# Antibody mutations at the interface with an AlpA family regulator

The target is an AlpA family transcriptional regulator from Micromonosporaceae.

Target sequence: MRLVALSDIAEMLGGVSRTRATEITNRATFPAPIDTVASGRVRVWARADVEAWIRAHRPSQRVDEQ

Starting antibody Fv, with heavy (H:) and light (L:) chains each numbered sequentially and target residues left unprefixed: VH: EVQLVESGGGLVQPGGSLRLSCAASGYTFTHFYTHWVRQAPGKGLEWVGMIDPASGGTRFNPNFKDRFTISADTSKNTAYLQMNSLRAEDTAVYYCATSGKGPKDPFYWGQGTLVTVSS VL: DIQMTQSPSSLSASVGDRVTITCKSSQSIYDDDEGKNYLAWYQQKPGKAPKLLIYWASKLQSGVPSRFSGSGSGTDFTLTISSLQPEDFATYYCQQYYIYPWTFGQGTKVEIK

This is the structural model for those sequences.
């Protein structure tokens, strides 16, 4: 399983700011982080969950389904 | 029919620990988020945190992150709130509630369990 | 965090009155992608759990009387009881669920005059 942190998610969202990525990752629809690292200071998500969220909520970043 | 039943409340001394349970029935436990919300006597509602039972992923109100943890046992359809280093201001009725994972209809709430932190 | 400011903190009304309660969020809770305002209204009576009345700012929960309605968008929201009934004397809370943490208004106590 591939894990991503906030900075990875900012890049996956098209290079948004850290502030923007923090806001997006705290949205009700955004998947919950599955773990923390660095003594609880850094949240991590499953990459597949973030990719699925982007596909559902950011259509301009979606690839063809067929 | 959806039911949420909290248990495990009681009297505990400051600095103590307590684990609350939220037993769920009448729905697919892993399809919904489970939240903990508390209400101090005569006060408003304060969100404590949540778990996605399918992934084990959690979120916390920053006021509680270092003292409280949330877990779930999908074989028992039960979520847990582990409370440590309890203080008098943690005295409250603790509710569990569900929410959908998408654009979903309503939150269901349990009846609550009382936690009293007192010498 | 999104702060929810509810007013008034209390009001007195008679059966049959039209009652309005306002709720203001410190930032927008409208999601352009979903086209929805992530606002809920609850009723709570002493010793009972909160009961959901309205979600998505204006959607009436199943089983809730039609005298309850919600309106507003963005940051400004209103709960209306068109004709107050004896069973409506309670405390009412608004809640945003757009951005974690969930936050609630401080409540509005509706009392009999």
């Amino acid at each position: 399983m591939r894990l991503v942190a906030l900075s990875d998610i900012a890049e996956m969202l098209g290079g948004v700011s850290r502030t923007r990525a923090t806001e997006i990752t705290n949205r009700a629809t955004f998947p919950a982080p599955i773990d923390t690292v660095a003594s609880g200071r850094v949240r991590v998500w499953a990459r597949a969950d973030v990719e699925a969220w982007i596909r559902a909520h950011r259509p301009s970043q979606r690839v063809d389904e067929q | 029919e959806v039911q949420l039943v909290e248990s495990g409340g009681g009297l505990v001394q400051p600095g103590g620990s307590l684990r609350l349970s939220c037993a769920a029935s009448g729905y697919t436990f892993t399809h919904f988020y489970t939240h903990w919300v508390r209400q101090a006597p005569g006060k408003g509602l304060e969100w404590v945190g949540m778990i996605d039972p399918a992934s084990g992923g959690t979120r916390f109100n920053p006021n509680f992150k270092d003292r409280f943890t949330i877990s779930a046992d999908t074989s028992k359809n039960t979520a847990y709130l582990q409370m440590n280093s309890l203080r008098a201001e943690d005295t409250a009725v603790y509710y569990c509630a569900t929410s959908g994972k998408g654009p979903k209809d309503p939150f269901y709430w349990g009846q609550g369990t009382l936690v009293t932190v007192s010498s | 965090d999104i702060q929810m400011t509810q007013s008034p903190s209390s009001l007195s009304a008679s059966v049959g009155d039209r009652v309005t309660i306002t709720c203001k969020s410190s930032q927008s809770i409208y999601d352009d992608d979903e086209g929805k305002n992530y606002l809920a209204w609850y009723q709570q009576k002493p010793g009972k759990a909160p009961k959901l009345l309205i979600y998505w700012a204006s959607k009436l929960q199943s089983g809730v009387p039609s005298r309850f309605s919600g309106s507003g968008s963005g940051t400004d929201f209103t709960l209306t009881i068109s004709s107050l009934q004896p069973e409506d004397f309670a405390t009412y809370y608004c809640q945003q669920y757009y951005i974690y943490p969930w936050t609630f208004g401080q409540g509005t106590k509706v009392e009999i005059k």

All structures and binding outcomes described here are computational estimates, and none has been measured.

## Step 1. L:Tyr97 to Phe

Mutating L:Tyr97 to Phe in CDR-L3 weakens the modelled interaction. Either ring only grazes Ala28, so direct contacts do not explain the result. Elsewhere, H:Thr58 loses a backbone hydrogen bond to Pro33, H:Tyr33 gains a hydrogen bond to the Thr29 backbone, H:Pro103 packs against His57, and H:Asp52 approaches the like-charged Asp49. The starting design remains the template, the best design so far.

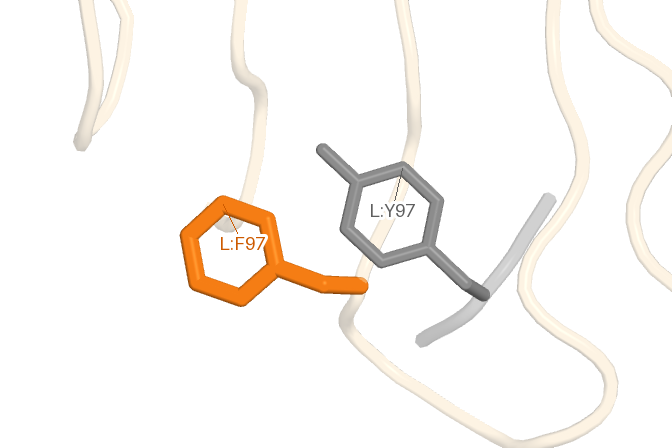
L:Tyr97 to Phe, with the old side chain gray and the new one orange; target residues, blue in the close-ups, are too distant to appear here. Each close-up shows one of several predicted models, with close polar atoms joined by dashes; the text follows the consensus of the predictions, so the two can differ.

## Step 2. L:Ile99 to Leu

Changing L:Ile99 to Leu, also in CDR-L3, brings a predicted gain. Isoleucine rests against Asn26, whereas leucine packs against the helical Glu23 and against Arg27 in the following loop. Leucine branches farther from the backbone, which may help it reach the nonpolar stems of these charged side chains. L:Leu99 enters the template.

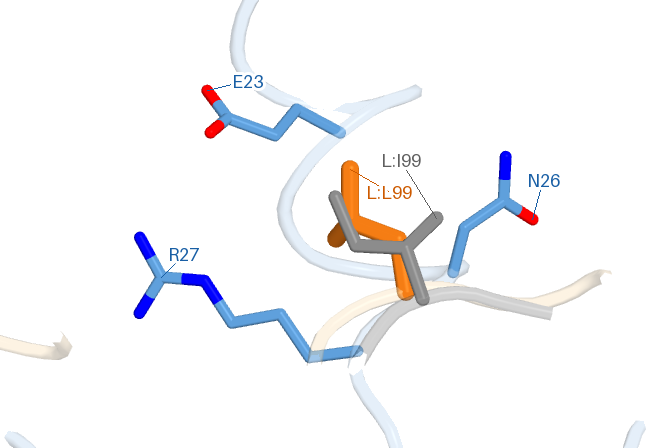
L:Ile99 to Leu, beside Glu23, Asn26 and Arg27.

## Step 3. H:Ser55 to Trp, H:Thr58 to Ile, L:Glu34 to Thr and L:Leu99 to Glu

Combining H:Ser55 to Trp, H:Thr58 to Ile, L:Glu34 to Thr and L:Leu99 to Glu gives a far poorer predicted binder. The antibody cannot be placed reliably, so its new contacts are unknown. In the template, the two CDR-H2 residues skim the stretch from Ala32 to Ile34, L:Glu34 in CDR-L1 hydrogen-bonds to His57, and L:Leu99 packs against Glu23 and Arg27. A glutamate near Glu23 could be repelled, but no single mutation can be blamed. All four are discarded.

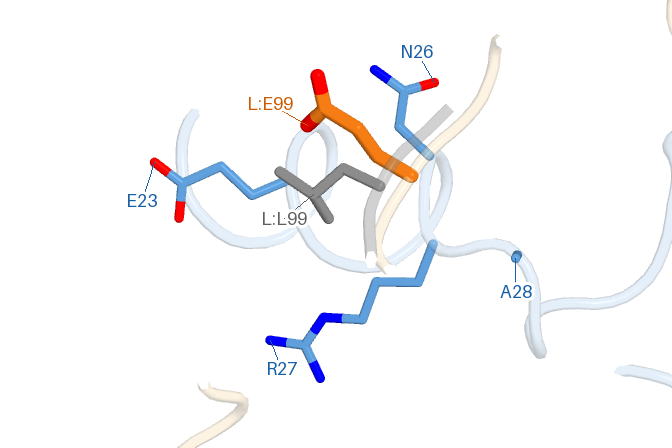
L:Leu99 to Glu, with Glu23, Asn26, Arg27 and Ala28.

## Step 4. H:Pro106 to Lys

With H:Pro106 mutated to Lys, predicted binding is much weaker. Neither residue at this CDR-H3 position contacts the target consistently. Contacts even appear elsewhere, including H:Met50 against Ala32 and a salt bridge from L:Asp31 to Arg27, leaving the outcome unexplained. Proline restricts the backbone and may hold the loop in a useful shape. It stays in the template.

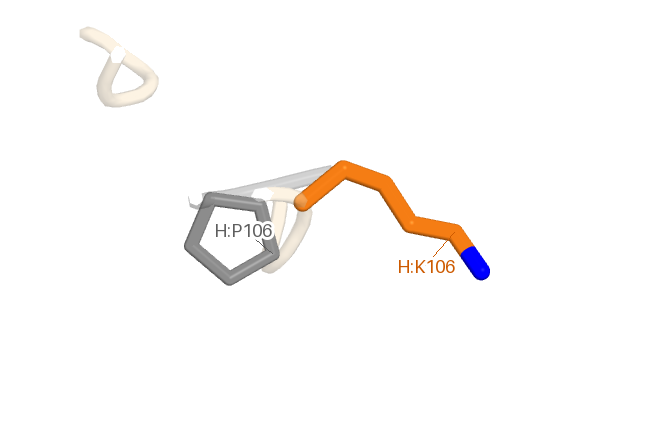
H:Pro106 to Lys, with the old binder laid onto the new pose and no target residue near enough to draw.

## Step 5. L:Tyr98 to Ile

The mutation of L:Tyr98 to Ile in CDR-L3 is inferior by the score. Isoleucine keeps the packing against Arg27 and the backbone hydrogen bond with Ala28, but lacks tyrosine's hydrogen bond to Arg27. The salt bridge from L:Asp33 to that arginine also disappears, while H:Asp52 moves near Asp49. A flat aromatic ring may support the arginine better than a branched aliphatic group does. The template is unchanged.

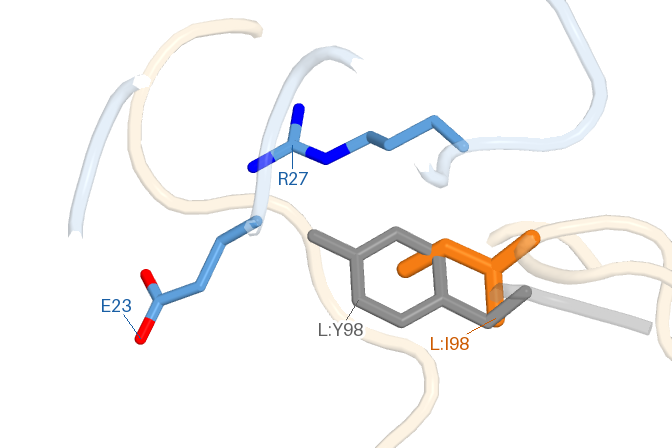
L:Tyr98 to Ile, near Glu23 and Arg27.

## Step 6. L:Tyr38 to Phe

The modelled interaction gets stronger when L:Tyr38 is mutated to Phe in CDR-L1. Tyrosine only brushes Thr29, while phenylalanine packs against both Ala28 and Thr29 in the target loop. Removing the hydroxyl plausibly lets the ring settle against their methyl groups. In addition, L:Asp31 gains packing and a salt bridge with Arg27, and L:Asp32 pairs with the helical Arg20, so some benefit may be indirect. L:Phe38 is carried forward.

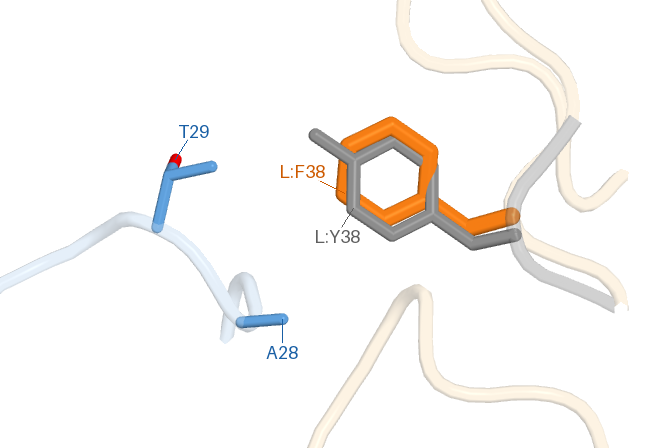
L:Tyr38 to Phe, with Ala28 and Thr29.

## Step 7. L:Trp102 to Phe

Mutating L:Trp102 to Phe in CDR-L3 yields a better predicted binder. The indole makes only marginal contact with Ala28, but the smaller phenyl ring packs against it. Alanine projects very little from the loop, and a compact ring probably fits more closely around it. L:Phe102 joins the template.

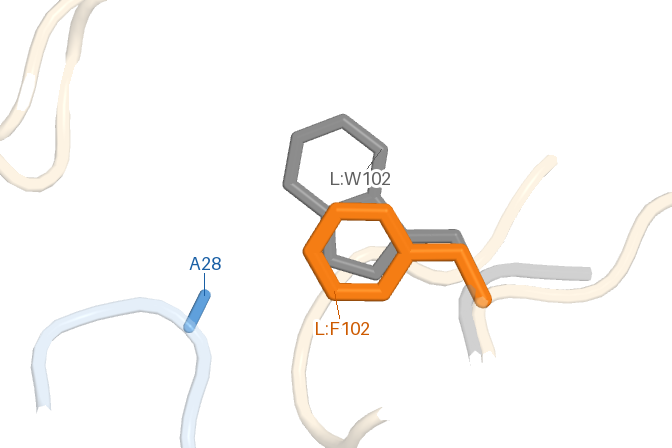
L:Trp102 to Phe, next to Ala28.

## Step 8. L:Tyr100 to Asn

A large predicted loss follows the mutation of L:Tyr100 to Asn in CDR-L3. The backbone hydrogen bond with Asn26 survives, and the new side chain adds its own bond to that residue's backbone. However, tyrosine's packing against Arg27 and Ala28 is gone. The added polar contact apparently cannot replace the surface covered by the ring, and tyrosine is retained.

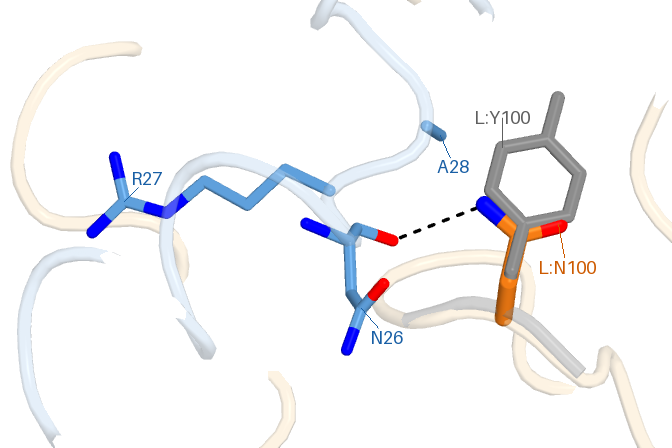
L:Tyr100 to Asn, with Asn26, Arg27 and Ala28.

## Step 9. L:Tyr98 to Phe

Changing L:Tyr98 to Phe leaves predicted binding about the same. The hydrogen bond that tyrosine makes to Glu23 in this template is lost, while packing against Arg27 and the backbone bond with Ala28 persist. Together with step 5, this suggests that the ring matters more than its hydroxyl. The template keeps tyrosine.

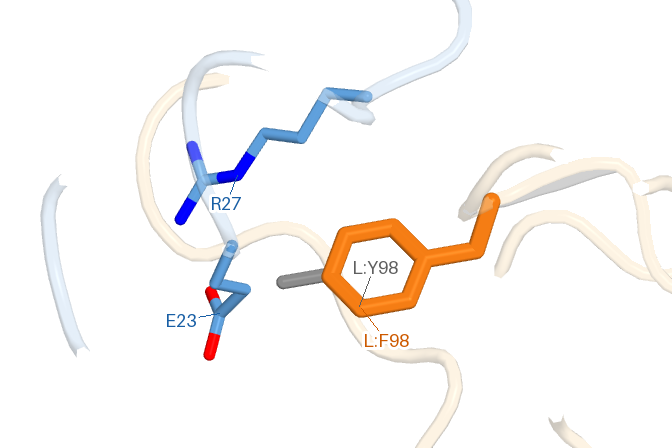
L:Tyr98 to Phe, near Glu23 and Arg27.

## Step 10. H:Tyr33 to Phe

The mutation of H:Tyr33 to Phe in CDR-H1 makes no appreciable difference to the score. Tyrosine lightly touches Ala28, Phe30 and Pro31, and phenylalanine lightly touches Ala28 and Phe30. With such slender contact, the hydroxyl seems to contribute little. The mutation is not adopted.

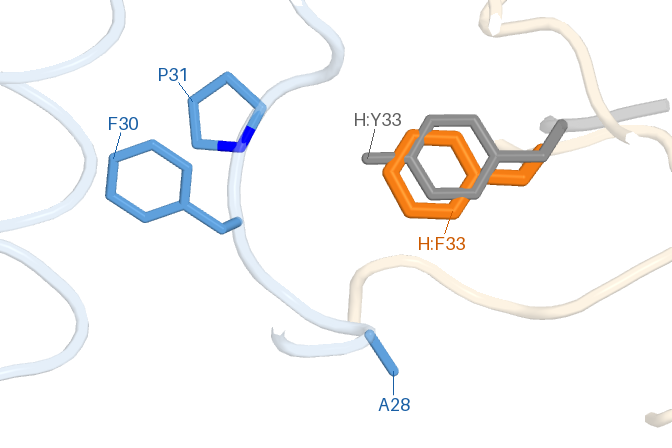
H:Tyr33 to Phe, with Ala28, Phe30 and Pro31.

## Step 11. L:Leu99 to Ile

Reverting L:Leu99 to Ile weakens predicted binding. Leucine now packs against Glu23, Asn26 and Arg27, whereas isoleucine retains Asn26 and Arg27 but misses Glu23. As in step 2, the favored isomer is the one that reaches Glu23, which supports an explanation based on shape. Leucine stays.

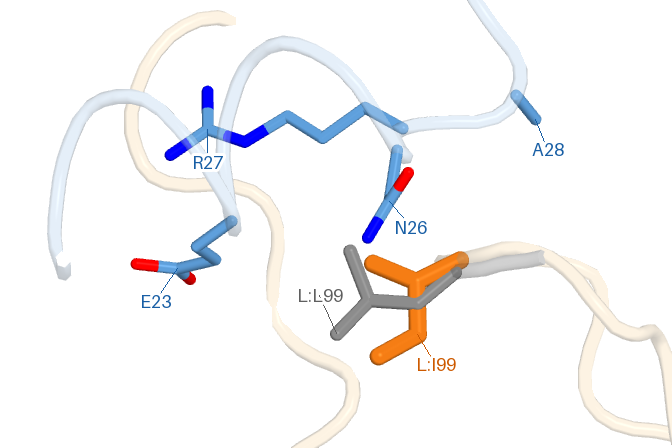
L:Leu99 to Ile, with Glu23, Asn26, Arg27 and Ala28.

## Step 12. L:Ile29 to Val, L:Gly35 to Lys, L:Lys59 to Ser and L:Tyr98 to Phe

A design carrying L:Ile29 to Val, L:Gly35 to Lys, L:Lys59 to Ser and L:Tyr98 to Phe is superior by the score. Positions L:29 and L:35 in CDR-L1 and L:59 in CDR-L2 have no persistent target contact before or after. L:Phe98 exchanges the hydrogen bond to Glu23 for packing against it, keeping its contacts with Arg27 and Ala28. Because that mutation was neutral alone, the gain may come from indirect effects of the others or from the combination. All four pass into the template.

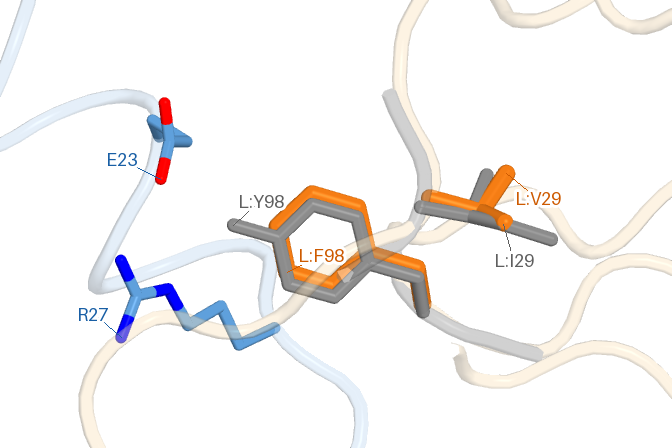
L:Tyr98 to Phe and L:Ile29 to Val, shown with Glu23 and Arg27.

## Step 13. H:Tyr33 to Ile

Predicted binding is essentially unchanged when H:Tyr33 is mutated to Ile. Tyrosine skims the loop from Ala28 to Pro31, and isoleucine makes no lasting contact at all. Since both the hydroxyl and the ring appear dispensable, this position probably carries little of the interface. The template stays as it is.

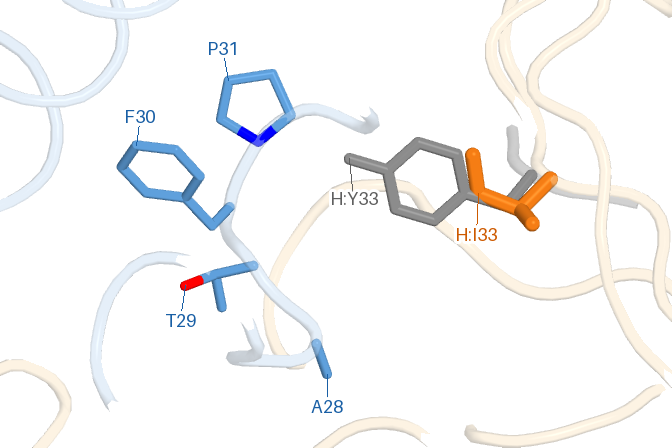
H:Tyr33 to Ile, with Ala28, Thr29, Phe30 and Pro31.

## Step 14. L:Asp31 to Ser, L:Asp33 to Gly, L:Glu34 to Arg and L:Phe98 to Leu

Together, L:Asp31 to Ser, L:Asp33 to Gly, L:Glu34 to Arg and L:Phe98 to Leu make the modelled interaction far weaker. The salt bridges from L:Asp31 to Arg27 and from L:Asp33 to Arg27 and Arg58 vanish. L:Arg34 only grazes His57, losing glutamate's hydrogen bond there and its packing against Thr29. L:Leu98 keeps just the backbone bond with Ala28.

Unmutated residues are also affected: L:Asp32 loses its salt bridges and L:Phe38 leaves Ala28, although H:Thr58 regains its bond to Pro33. Stripping negative charge from a loop that faces arginines is a likely cause, but it cannot be separated from the loss of the ring. None of these mutations is kept.

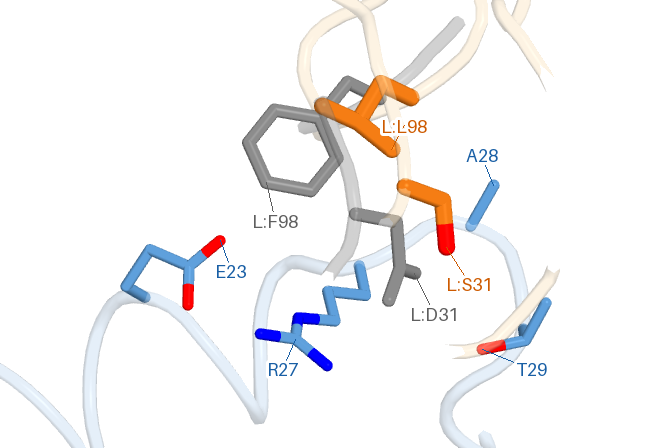
L:Phe98 to Leu and L:Asp31 to Ser, shown with Glu23, Arg27, Ala28 and Thr29.

## Step 15. L:Asp32 to Tyr

Mutating L:Asp32 to Tyr in CDR-L1 produces a predicted loss. Aspartate forms salt bridges with Arg20 and Arg27, while tyrosine finds no stable partner. The mutation also removes a negative charge near Glu23, but attraction to the arginines appears to outweigh that repulsion. Aspartate is retained.

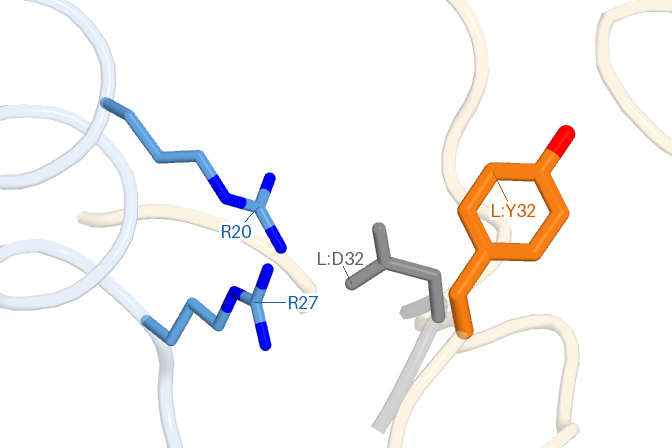
L:Asp32 to Tyr, with Arg20 and Arg27.

## What the predictions favor against this target

The best design is the template from step 12, a far better predicted binder than the start, with a confidently modelled interface. It carries L:Ile29 to Val, L:Gly35 to Lys, L:Tyr38 to Phe, L:Lys59 to Ser, L:Tyr98 to Phe, L:Ile99 to Leu and L:Trp102 to Phe.

Final design: VH: EVQLVESGGGLVQPGGSLRLSCAASGYTFTHFYTHWVRQAPGKGLEWVGMIDPASGGTRFNPNFKDRFTISADTSKNTAYLQMNSLRAEDTAVYYCATSGKGPKDPFYWGQGTLVTVSS VL: DIQMTQSPSSLSASVGDRVTITCKSSQSVYDDDEKKNFLAWYQQKPGKAPKLLIYWASSLQSGVPSRFSGSGSGTDFTLTISSLQPEDFATYYCQQYFLYPFTFGQGTKVEIK

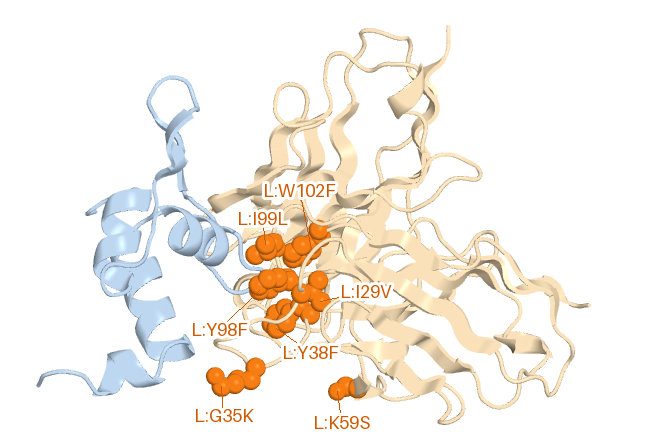
The final complex, with the target pale blue, the binder pale orange and the side chains that differ from the start shown as orange spheres.

The predictions favor close light-chain packing around the target's Arg27, Ala28 and Thr29. This calls for an aromatic ring at L:98, tyrosine at L:100, phenylalanine at L:38 and L:102, and leucine at L:99 to reach Glu23. Backbone hydrogen bonds from L:98 to Ala28 and L:100 to Asn26 accompany the packing.

Alongside it, the predictions favor an acidic CDR-L1. Aspartates at L:31 to L:33 engage Arg20, Arg27 and Arg58, and L:Glu34 bonds to His57, although only L:Asp32 is tested alone. On the heavy chain, H:Arg59 bonds to the backbone of Thr25, Phe30 and Pro31 despite the nearby Arg43, and H:Met50 packs against Ala32. Neither is varied, while H:33 tolerates both substitutions tried.

The changes to avoid are removing the rings at L:98 or L:100, placing isoleucine at L:99 and depleting the negative charge of CDR-L1. The predictions also favor keeping H:Pro106 and L:Tyr97, even though they make little or no contact with the target.